The site on this target sets two chemical demands side by side. One part is a helix lined with acidic side chains, which calls for positive charge. The other is a set of strands and loops where small polar residues, exposed backbone and a few hydrophobic side chains mingle, which calls for well-placed hydrogen bonds and side chains of the right size. A binder has to satisfy both at once.

The target is an NlpC/P60 domain-containing protein from Geobacillus stearothermophilus, and the sequence shown may be only one domain of it. The binder is a nanobody. Structures and outcomes alike are computed, not measured: each verdict on binding rests on a score predicted for the modelled interface. Residues are numbered sequentially along each chain as shown, not by an antibody scheme.

Target sequence: MAGGTADVREAKQQVSAADSAATESSASLADRIIDIAEKYLGARYLYGASPSRTDVFDCSSFTMRVFGEAGISLPRTSIAQAQAGRTVSFGQLQKGDLVFFDTDSNGTINHVGIYAGNGQMINATVSLGVTYSSLTSSYWKTRFVKAVRVLN

Starting nanobody: QVQLQESGGGLVQAGGSLRLSCAASGGTGSIGAMAWFRQAPGKAREFAAGIRLVRGRTDYEDSVKGRFTISRDNAKNTMYLQMNSLKPEDTAVYYCAAALNVRSRRVREESDYGYWGKGTQVTVSS

Here is the predicted structure of the unmutated complex.
Amino acid sequence: MAGGTADVREAKQQVSAADSAATESSASLADRIIDIAEKYLGARYLYGASPSRTDVFDCSSFTMRVFGEAGISLPRTSIAQAQAGRTVSFGQLQKGDLVFFDTDSNGTINHVGIYAGNGQMINATVSLGVTYSSLTSSYWKTRFVKAVRVLN
Amino acid sequence: QVQLQESGGGLVQAGGSLRLSCAASGGTGSIGAMAWFRQAPGKAREFAAGIRLVRGRTDYEDSVKGRFTISRDNAKNTMYLQMNSLKPEDTAVYYCAAALNVRSRRVREESDYGYWGKGTQVTVSS
Repeated sequence: MAGGTADVREAKQQVSAADSAATESSASLADRIIDIAEKYLGARYLYGASPSRTDVFDCSSFTMRVFGEAGISLPRTSIAQAQAGRTVSFGQLQKGDLVFFDTDSNGTINHVGIYAGNGQMINATVSLGVTYSSLTSSYWKTRFVKAVRVLN
Repeated sequence: QVQLQESGGGLVQAGGSLRLSCAASGGTGSIGAMAWFRQAPGKAREFAAGIRLVRGRTDYEDSVKGRFTISRDNAKNTMYLQMNSLKPEDTAVYYCAAALNVRSRRVREESDYGYWGKGTQVTVSS
């Protein structure tokens, strides 16, 4: 598990059973969410993929699966997920935030990803499947609609 | 339009050190991973070391672990490869490569990388 470049100013805590089960911090939960999401890198895209599948995803079934494995229920669609937490500005993004896009330029959210830090998200895309994508690329930056935080 | 420029290659005695640099320009905010590949004479080009933007995760081919260190200065858009304890079998052209999208936990394949530098020669004499 080691190999992280985590900032050691947040002092290592001696882990107890109570701390590991009941008191996981939002930062620790966010790291676990990204770890879970990385398990699915390269999985193919299938529009309308069943939430029970782990071999293919659409954008919102991917986020639903990842958060579900971390104990957080998300609704099925990207539009509904955009209402599932508190709104966060682009400049205040933190790991684990959900980021939403309009890729058809029709005024409606149709895509979602998971912010992973350093201007990067993990999202299920038609062309590449589950991949890291840059939020600062011209394509994603111009299509960004909103972000929400579902973690405390 | 990512462009990559390597520098720092040269001739060095076995046991010596070199530091390679790769300066990235154009569209660099979209880069998800960077790596060094190397091609020895008569051999296929192979992965040597890589670094992912997120979490700064590094990866090394077994033959260079402990001797090579990859790092990235995001403010300067520059990747470095510190090569210590060099051996004659490290002789190769070293190529800097960049990937916009990271589609696997270990991004070691040439096909993961869409942008390439021209290469810099490293020659280690015995």

In the starting model, the binder's CDR2 arginines R52, R55 and R57 form salt bridges with the target's acidic helix residues D31, D35 and E38. Beside them, L53 and V54 lie against the strand region around A116, N118, Q120 and Y132. In CDR3, N101, V102 and R103 meet target residues G42, L128, T131 and Y132, largely through backbone hydrogen bonds. In CDR1, the backbone of G29 bonds to S134 and T136.

The first variant is R55N, in CDR2. R55 forms salt bridges with the target's D31 and D35, its side chain hydrogen-bonds to the backbone of D31, and it rests against I34. The substitution is predicted to impair binding severely, and the starting design stands. The model finds no dependable placement for N55, so its contacts cannot be read. Asparagine is shorter and uncharged, so losing the salt bridges is a plausible part of the cause.

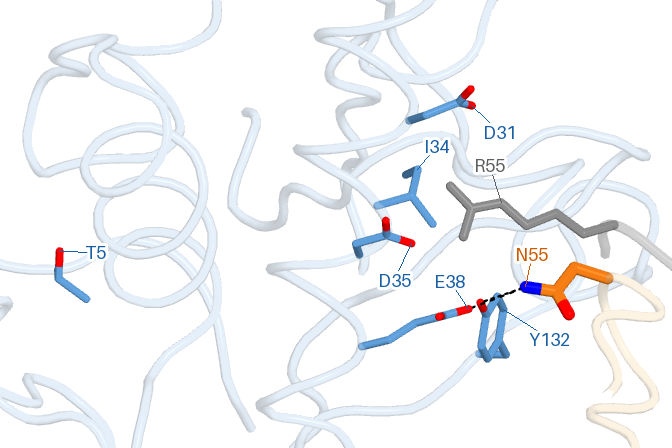
Close-up of R55N, with the old side chain in gray, the new one in orange and target residues including D31, I34, D35 and E38 in blue. Only one of the repeated predictions is pictured each time, with dashes for its possible hydrogen bonds; a bond that most other predictions lack is treated as absent in the text.

Next comes V54A, one position earlier in CDR2. V54 lies against the target's A116, Q120 and Y132. The variant is predicted to improve binding and becomes the best design so far. A54 still touches Q120 and Y132 but not A116, and its backbone now hydrogen-bonds to N118. Elsewhere, the binder's R105 comes to rest against E38, while R52 and R57 lose their salt bridges with that residue. The likely reason is size: alanine asks for less room against this surface than valine does.

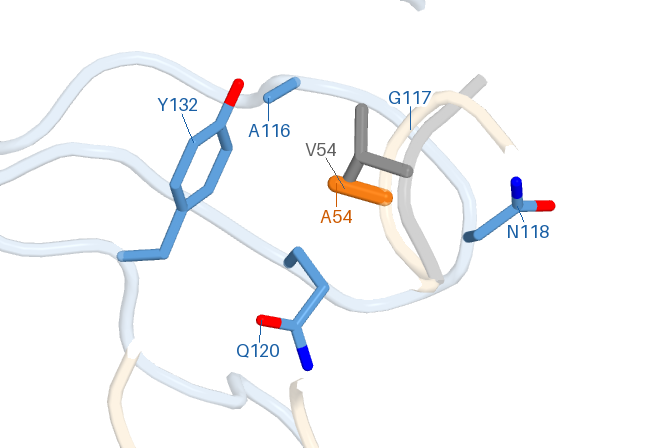
Close-up of V54A with target residues A116, G117, N118, Q120 and Y132.

The next variant pairs two CDR3 substitutions, N101L and R105N. N101 sits against the target's L128, and its side chain hydrogen-bonds to the backbone of Y132 and to S133; R105 lies against E38. Together the substitutions are predicted to impair binding severely, so V54A remains the best design so far. Neither new residue has a reliable modelled position. Leucine cannot replace the hydrogen bonds of N101, and asparagine lacks the charge of R105; either loss could contribute, and the pair does not separate them.

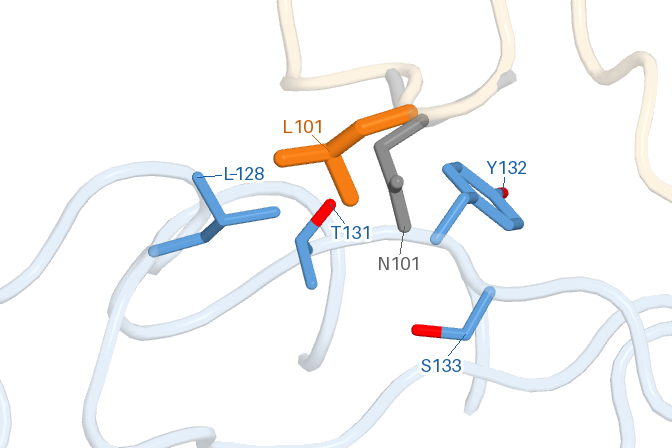
N101L laid onto the earlier design's pose, with target residues L128, T131, Y132 and S133.

L53F replaces one hydrophobic CDR2 side chain with a larger, aromatic one. L53 reaches the target through a backbone hydrogen bond to N118. Binding is predicted to improve, and F53 is carried forward. The new residue keeps the same backbone bond and gains no listed side-chain contact, so the contacts do not explain the gain.

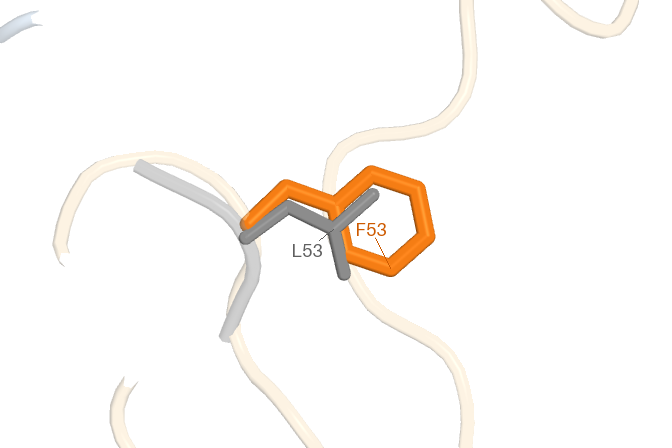
Close-up of L53F, where no target residue is close enough to be drawn.

In CDR3, V102A trims a side chain that lies against the target's Y132. The backbone of V102 also hydrogen-bonds to T131 and pairs with the backbone of Y132. This variant is predicted to impair binding severely, leaving the best design so far as it is. No trustworthy pose emerges for A102. Alanine could in principle make the same backbone bonds, so the likelier problem is its smaller hydrophobic surface facing Y132.

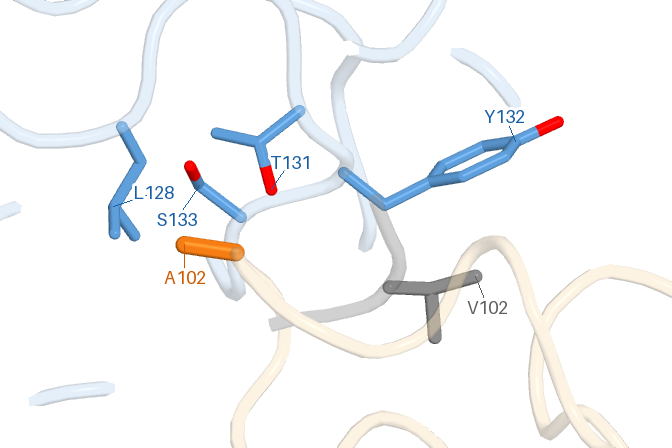
V102A laid onto the earlier design's pose, with target residues L128, T131, Y132 and S133.

S30P changes a small polar CDR1 residue that touches the target's S137. It, too, is predicted to impair binding by a wide margin, and S30 is retained. P30 actually touches more of the target, reaching S134, T136 and S137. Yet the backbone of the neighboring G29 loses its hydrogen bonds to S134 and T136, and N101 loses its bond to S133. The lost polar contacts probably outweigh the added nonpolar surface.

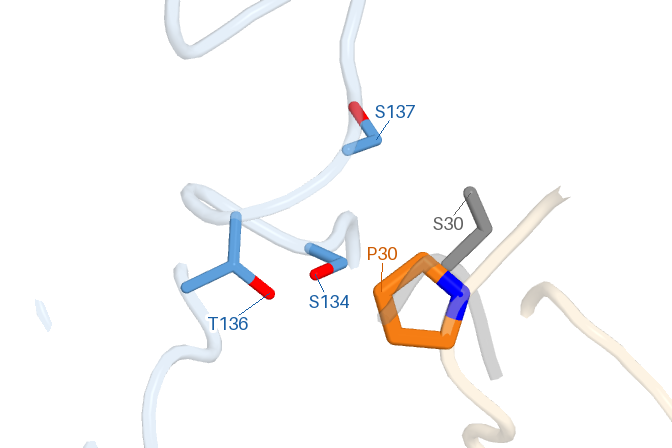
Close-up of S30P with target residues S134, T136 and S137.

The following variant combines R52L in CDR2 with V107G in CDR3. In the best design so far, neither R52 nor V107 holds a steady contact with the target. The pair is predicted to improve binding, and both substitutions are carried forward. L52 and G107 make no steady contact either. The visible changes involve other binder residues: the side chain of R55 regains a hydrogen bond to the backbone of D31, and R105 forms a salt bridge with E38. Better use of the target's acidic helix may explain the gain, but which substitution brings it about is unresolved.

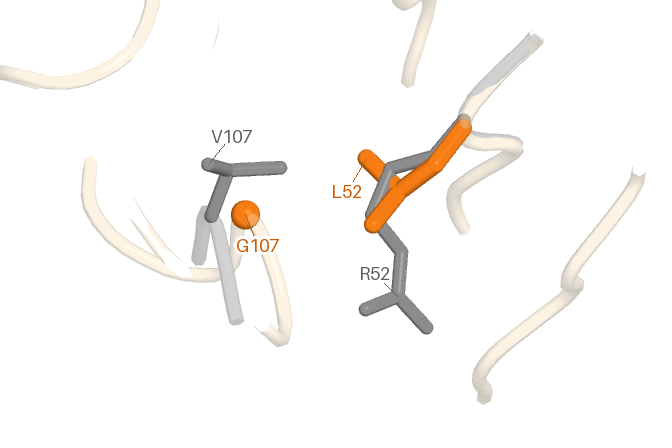
Close-up of R52L/V107G, where no target residue is close enough to be drawn.

G29K/R55S alters CDR1 and CDR2 together. The backbone of G29 now hydrogen-bonds to S134 and T136 and pairs with the backbone of S137. R55 holds salt bridges with D35 and E38, bonds to the backbone of D31 and touches I34. No clear change in binding is predicted, and the best design so far is kept. K29 preserves the bonds to S134 and T136 and rests against T136, whereas S55 only grazes N118. The side chain of R105 gains a hydrogen bond to the backbone of D35. These new contacts may offset the lost salt bridges, so an uncharged residue at position 55 is not always predicted to be costly.

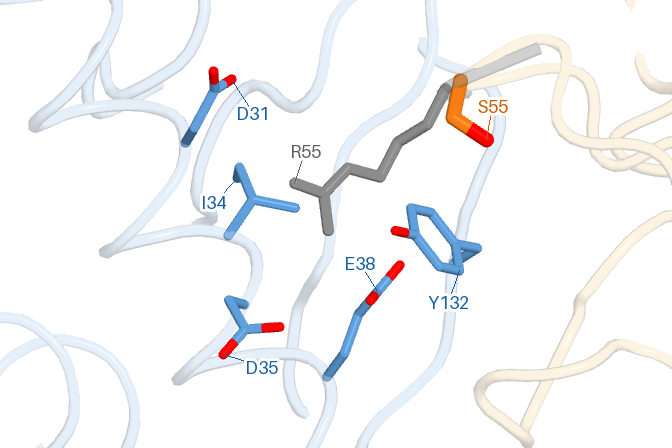
Close-up of R55S with target residues D31, I34, D35, E38 and Y132.

S30F/G56V introduces two larger nonpolar side chains. S30 touches the target's S137, and G56 makes only slight contact with N118. Together they are predicted to impair binding, though not drastically, and neither is adopted. F30 spreads over S134, T136 and S137, V56 does no more than G56, and the binder's L52 now meets Y132. Against this, G29 loses its bond to S134 and R55 its bond to the backbone of D31. As the added surface is nonpolar, it probably cannot make up for those polar contacts, though the two substitutions remain unseparated.

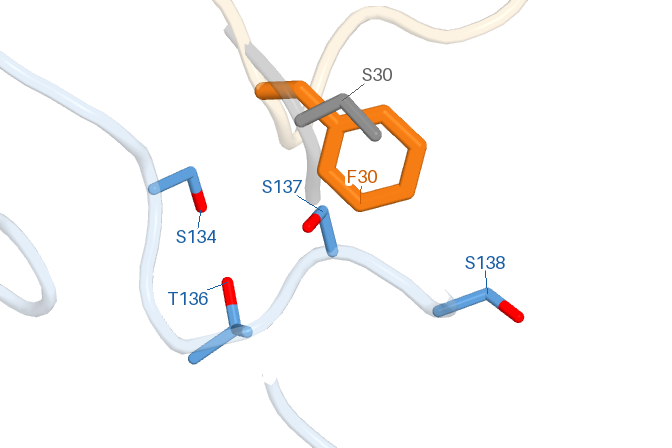
Close-up of S30F with target residues S134, T136, S137 and S138.

A54V puts valine back at position 54, now in the company of F53, L52 and G107. A54 touches the target's Q120 and Y132 and gives a backbone hydrogen bond to N118. The variant is predicted to impair binding, and alanine stays. V54 keeps these contacts and adds A116, while R103 gains a backbone pairing with G42. However, G29 loses its bond to S134, F53 its bond to N118 and R55 its bond to the backbone of D31. Again the plausible cause is size, with the bulkier valine fitting less well among its neighbors.

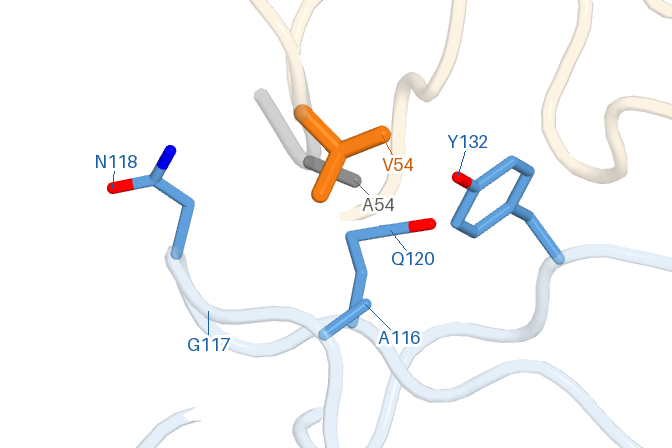
Close-up of A54V with target residues A116, G117, N118, Q120 and Y132.

G29S gives CDR1 a small polar side chain where there was none. The backbone of G29 bonds to the target's S134 and T136 and pairs with that of S137. Predicted binding stays about level, so the best design so far is unchanged. S29 keeps the backbone bonds to S134 and T136, and its side chain adds both a hydrogen bond to the backbone of T136 and direct contact with that residue. The pairing with S137 is gone, as is the bond from R55 to the backbone of D31. Gains and losses of polar contact may roughly cancel.

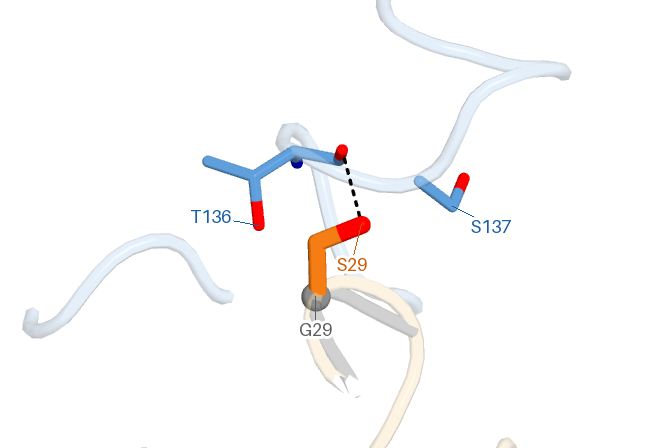
Close-up of G29S with target residues T136 and S137.

L100F enlarges a hydrophobic side chain at the start of the CDR3 contact region, where L100 makes only a slight approach to the target's Y132. No real difference in binding is predicted, and L100 remains. F100 meets Y132 just as lightly. With so little contact on either side of the change, one hydrophobic residue probably serves as well as the other.

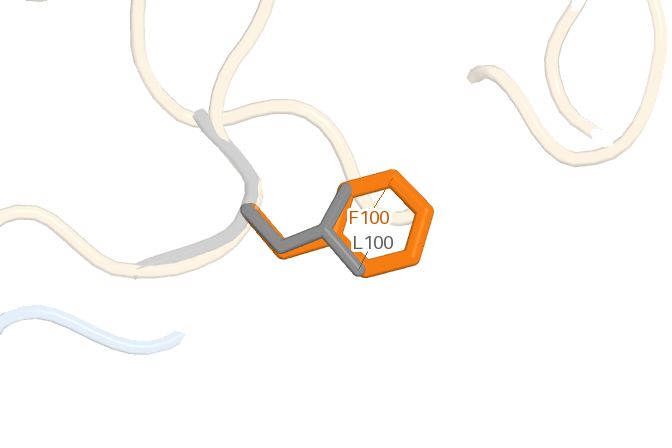
Close-up of L100F, where no target residue is close enough to be drawn.

I31V is a small trim in CDR1, from one aliphatic residue to a slightly smaller one. I31 skims the target's Q120 and no more. The variant is predicted to bind about as well as its parent and does not replace it. V31 has the same marginal contact, as might be expected from two side chains so alike in size and polarity.

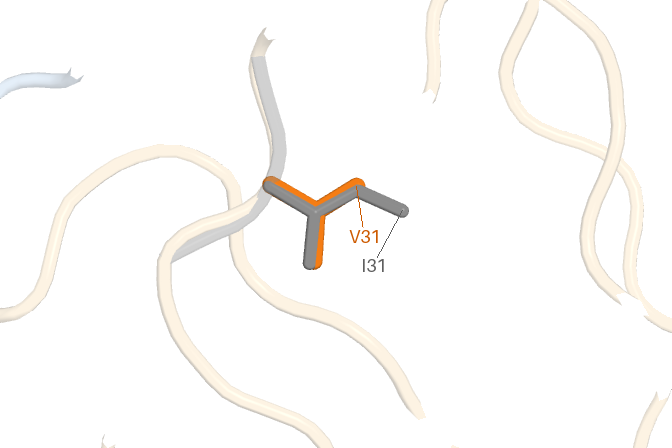
Close-up of I31V, where no target residue is close enough to be drawn.

F53N swaps the aromatic CDR2 residue for a smaller polar one. F53 touches the target through its backbone hydrogen bond to N118. The substitution is predicted to impair binding, and F53 is kept. N53 retains the bond to N118; L52 now meets Y132, R103 pairs with the backbone of G42, and R105 no longer rests against E38. Asparagine's polarity may suit this position less well than a hydrophobic ring, but the contacts at position 53 itself do not show why.

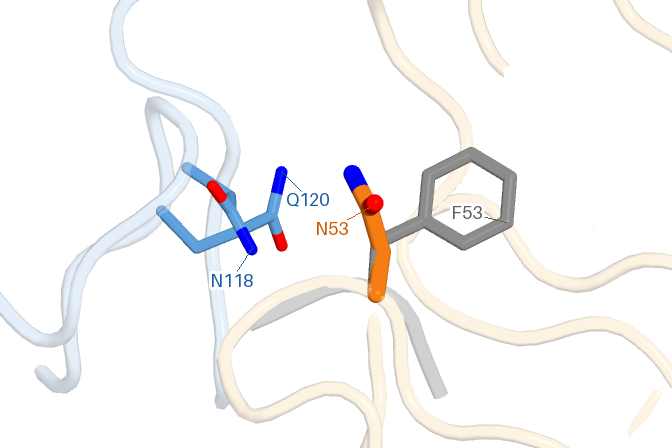
Close-up of F53N with target residues N118 and Q120.

A54L/R55Y changes two adjacent CDR2 residues. A54 touches the target's Q120 and Y132 and bonds through its backbone to N118, while R55 bonds to the backbone of D31, touches I34 and forms salt bridges with D35 and E38. The pair is predicted to impair binding severely, and both original residues stay. The model gives neither L54 nor Y55 a position that can be trusted. Leucine is larger than alanine and tyrosine lacks arginine's positive charge, so either could contribute; the variant does not say which matters more.

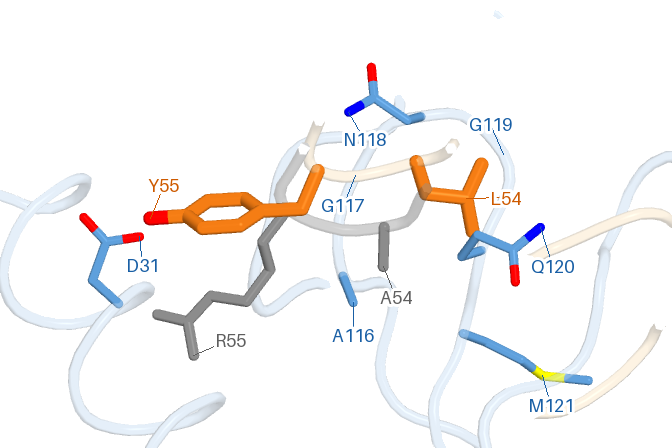
A54L/R55Y laid onto the earlier design's pose, with target residues including D31, A116, N118 and Q120.

G29R/G32L adds two sizable side chains to CDR1. The backbone of G29 bonds to S134 and T136 and pairs with S137, and G32 comes only marginally near the target's Q120. Binding is predicted to be severely impaired, and both glycines are retained. R29 is left with a glancing contact with S134, while L32 covers Q120, Y132, S133 and S134. R103 gains a backbone pairing with G42, but R55 loses its bond to the backbone of D31 and N101 its bond to S133. The added bulk probably disturbs polar contacts that its own surface does not replace.

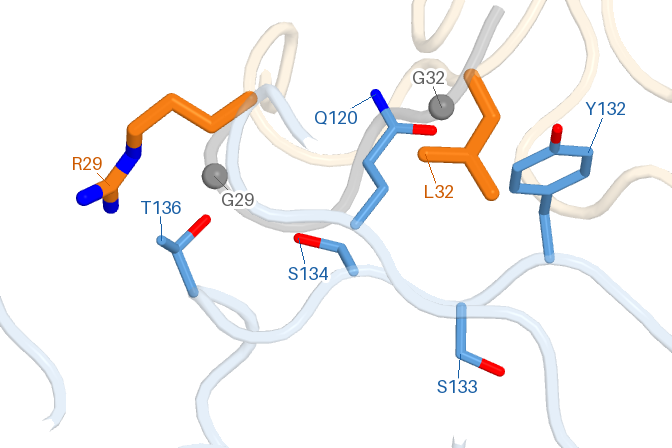
Close-up of G29R/G32L with target residues Q120, Y132, S133, S134 and T136.

R55K/N101Y joins a charge-preserving substitution in CDR2 to an aromatic one in CDR3. R55 serves the target's acidic helix through D31, I34, D35 and E38; N101 touches L128 and bonds to S133 and the backbone of Y132. The combination is predicted to impair binding severely, and the best design so far stands. No reliable pose shows what K55 or Y101 would touch. Lysine keeps the positive charge, so charge loss cannot be the explanation here. Tyrosine's much greater size at position 101 is one possible cause, but the pair leaves it untested.

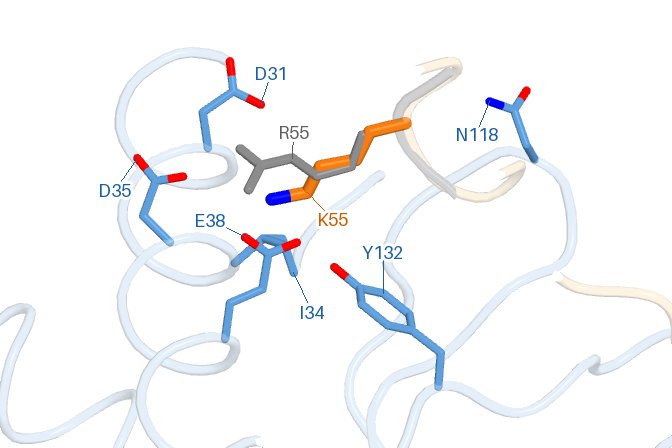
R55K laid onto the earlier design's pose, with target residues D31, I34, D35, E38, N118 and Y132.

G29R places a long, positively charged side chain in CDR1 on its own. The G29 backbone bonds to S134 and T136 and pairs with that of S137. Predicted binding is about the same, and G29 is kept. R29 retains the bonds to S134 and T136 and rests against T136, but its charge lies close to the target's K141, also positive. The extra contact may offset that repulsion. Since arginine here is tolerated alone, the severe predicted loss in G29R/G32L points to L32 or to the combination.

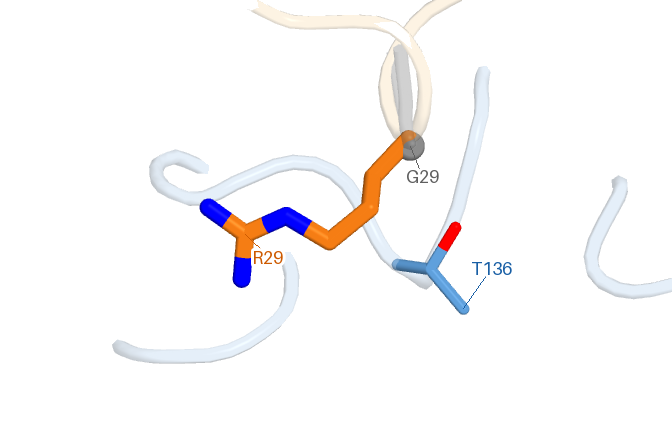
Close-up of G29R with target residue T136.

The best design overall is therefore the one carrying R52L, L53F, V54A and V107G. It is predicted to bind far better than the starting nanobody, through an interface modelled with confidence.

Best design: QVQLQESGGGLVQAGGSLRLSCAASGGTGSIGAMAWFRQAPGKAREFAAGILFARGRTDYEDSVKGRFTISRDNAKNTMYLQMNSLKPEDTAVYYCAAALNVRSRRGREESDYGYWGKGTQVTVSS

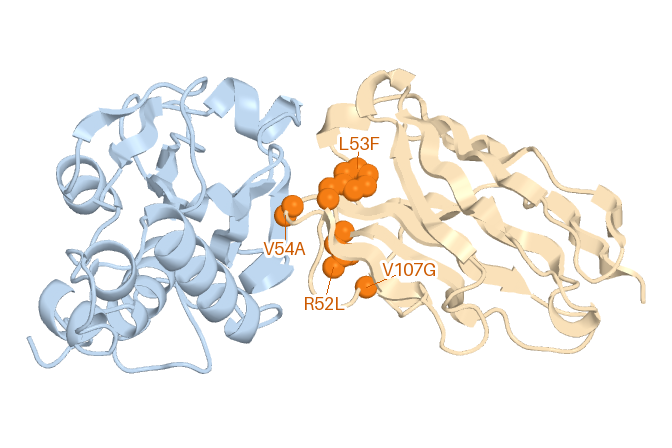
The whole final complex, with the target in pale blue, the binder in pale orange and the side chains that differ from the start as orange spheres.

For this target, the predictions favor positive charge facing the acidic helix. In the best design, R55, R57 and R105 all form salt bridges there. Arginine is the preferred choice at position 55, where asparagine alone is predicted to be far worse, but the requirement is not absolute: serine, paired with G29K, shows no clear loss. Lysine and tyrosine were tried only alongside other substitutions, as was asparagine at position 105, and R57 was never varied.

Against the strands, size matters. Position 54 favors small alanine, with valine predicted to be worse in two different backgrounds. Position 102 needs the fuller hydrophobic side chain of valine rather than alanine. Position 53 favors phenylalanine over both leucine and asparagine, for reasons the contacts leave open. Asparagine at position 101 combines hydrogen bonds with contact to L128; its replacements, leucine and tyrosine, both appear in severely impaired pairs, so the case for keeping it is suggestive rather than isolated.

In CDR1, the backbone bonds from G29 to S134 and T136 are worth protecting. Position 29 itself tolerates serine or arginine, but position 30 favors small, polar serine: proline is predicted to be far worse, and phenylalanine is worse in a pair. Glycine looks preferable to leucine at position 32, though leucine was never tested alone. Positions 31 and 100 accept a similar hydrophobic residue with little predicted effect, and L52 and G107 are favored only as a pair. What to avoid, above all, is bulk or nonpolar surface that adds contact at the expense of the hydrogen bonds and salt bridges around it.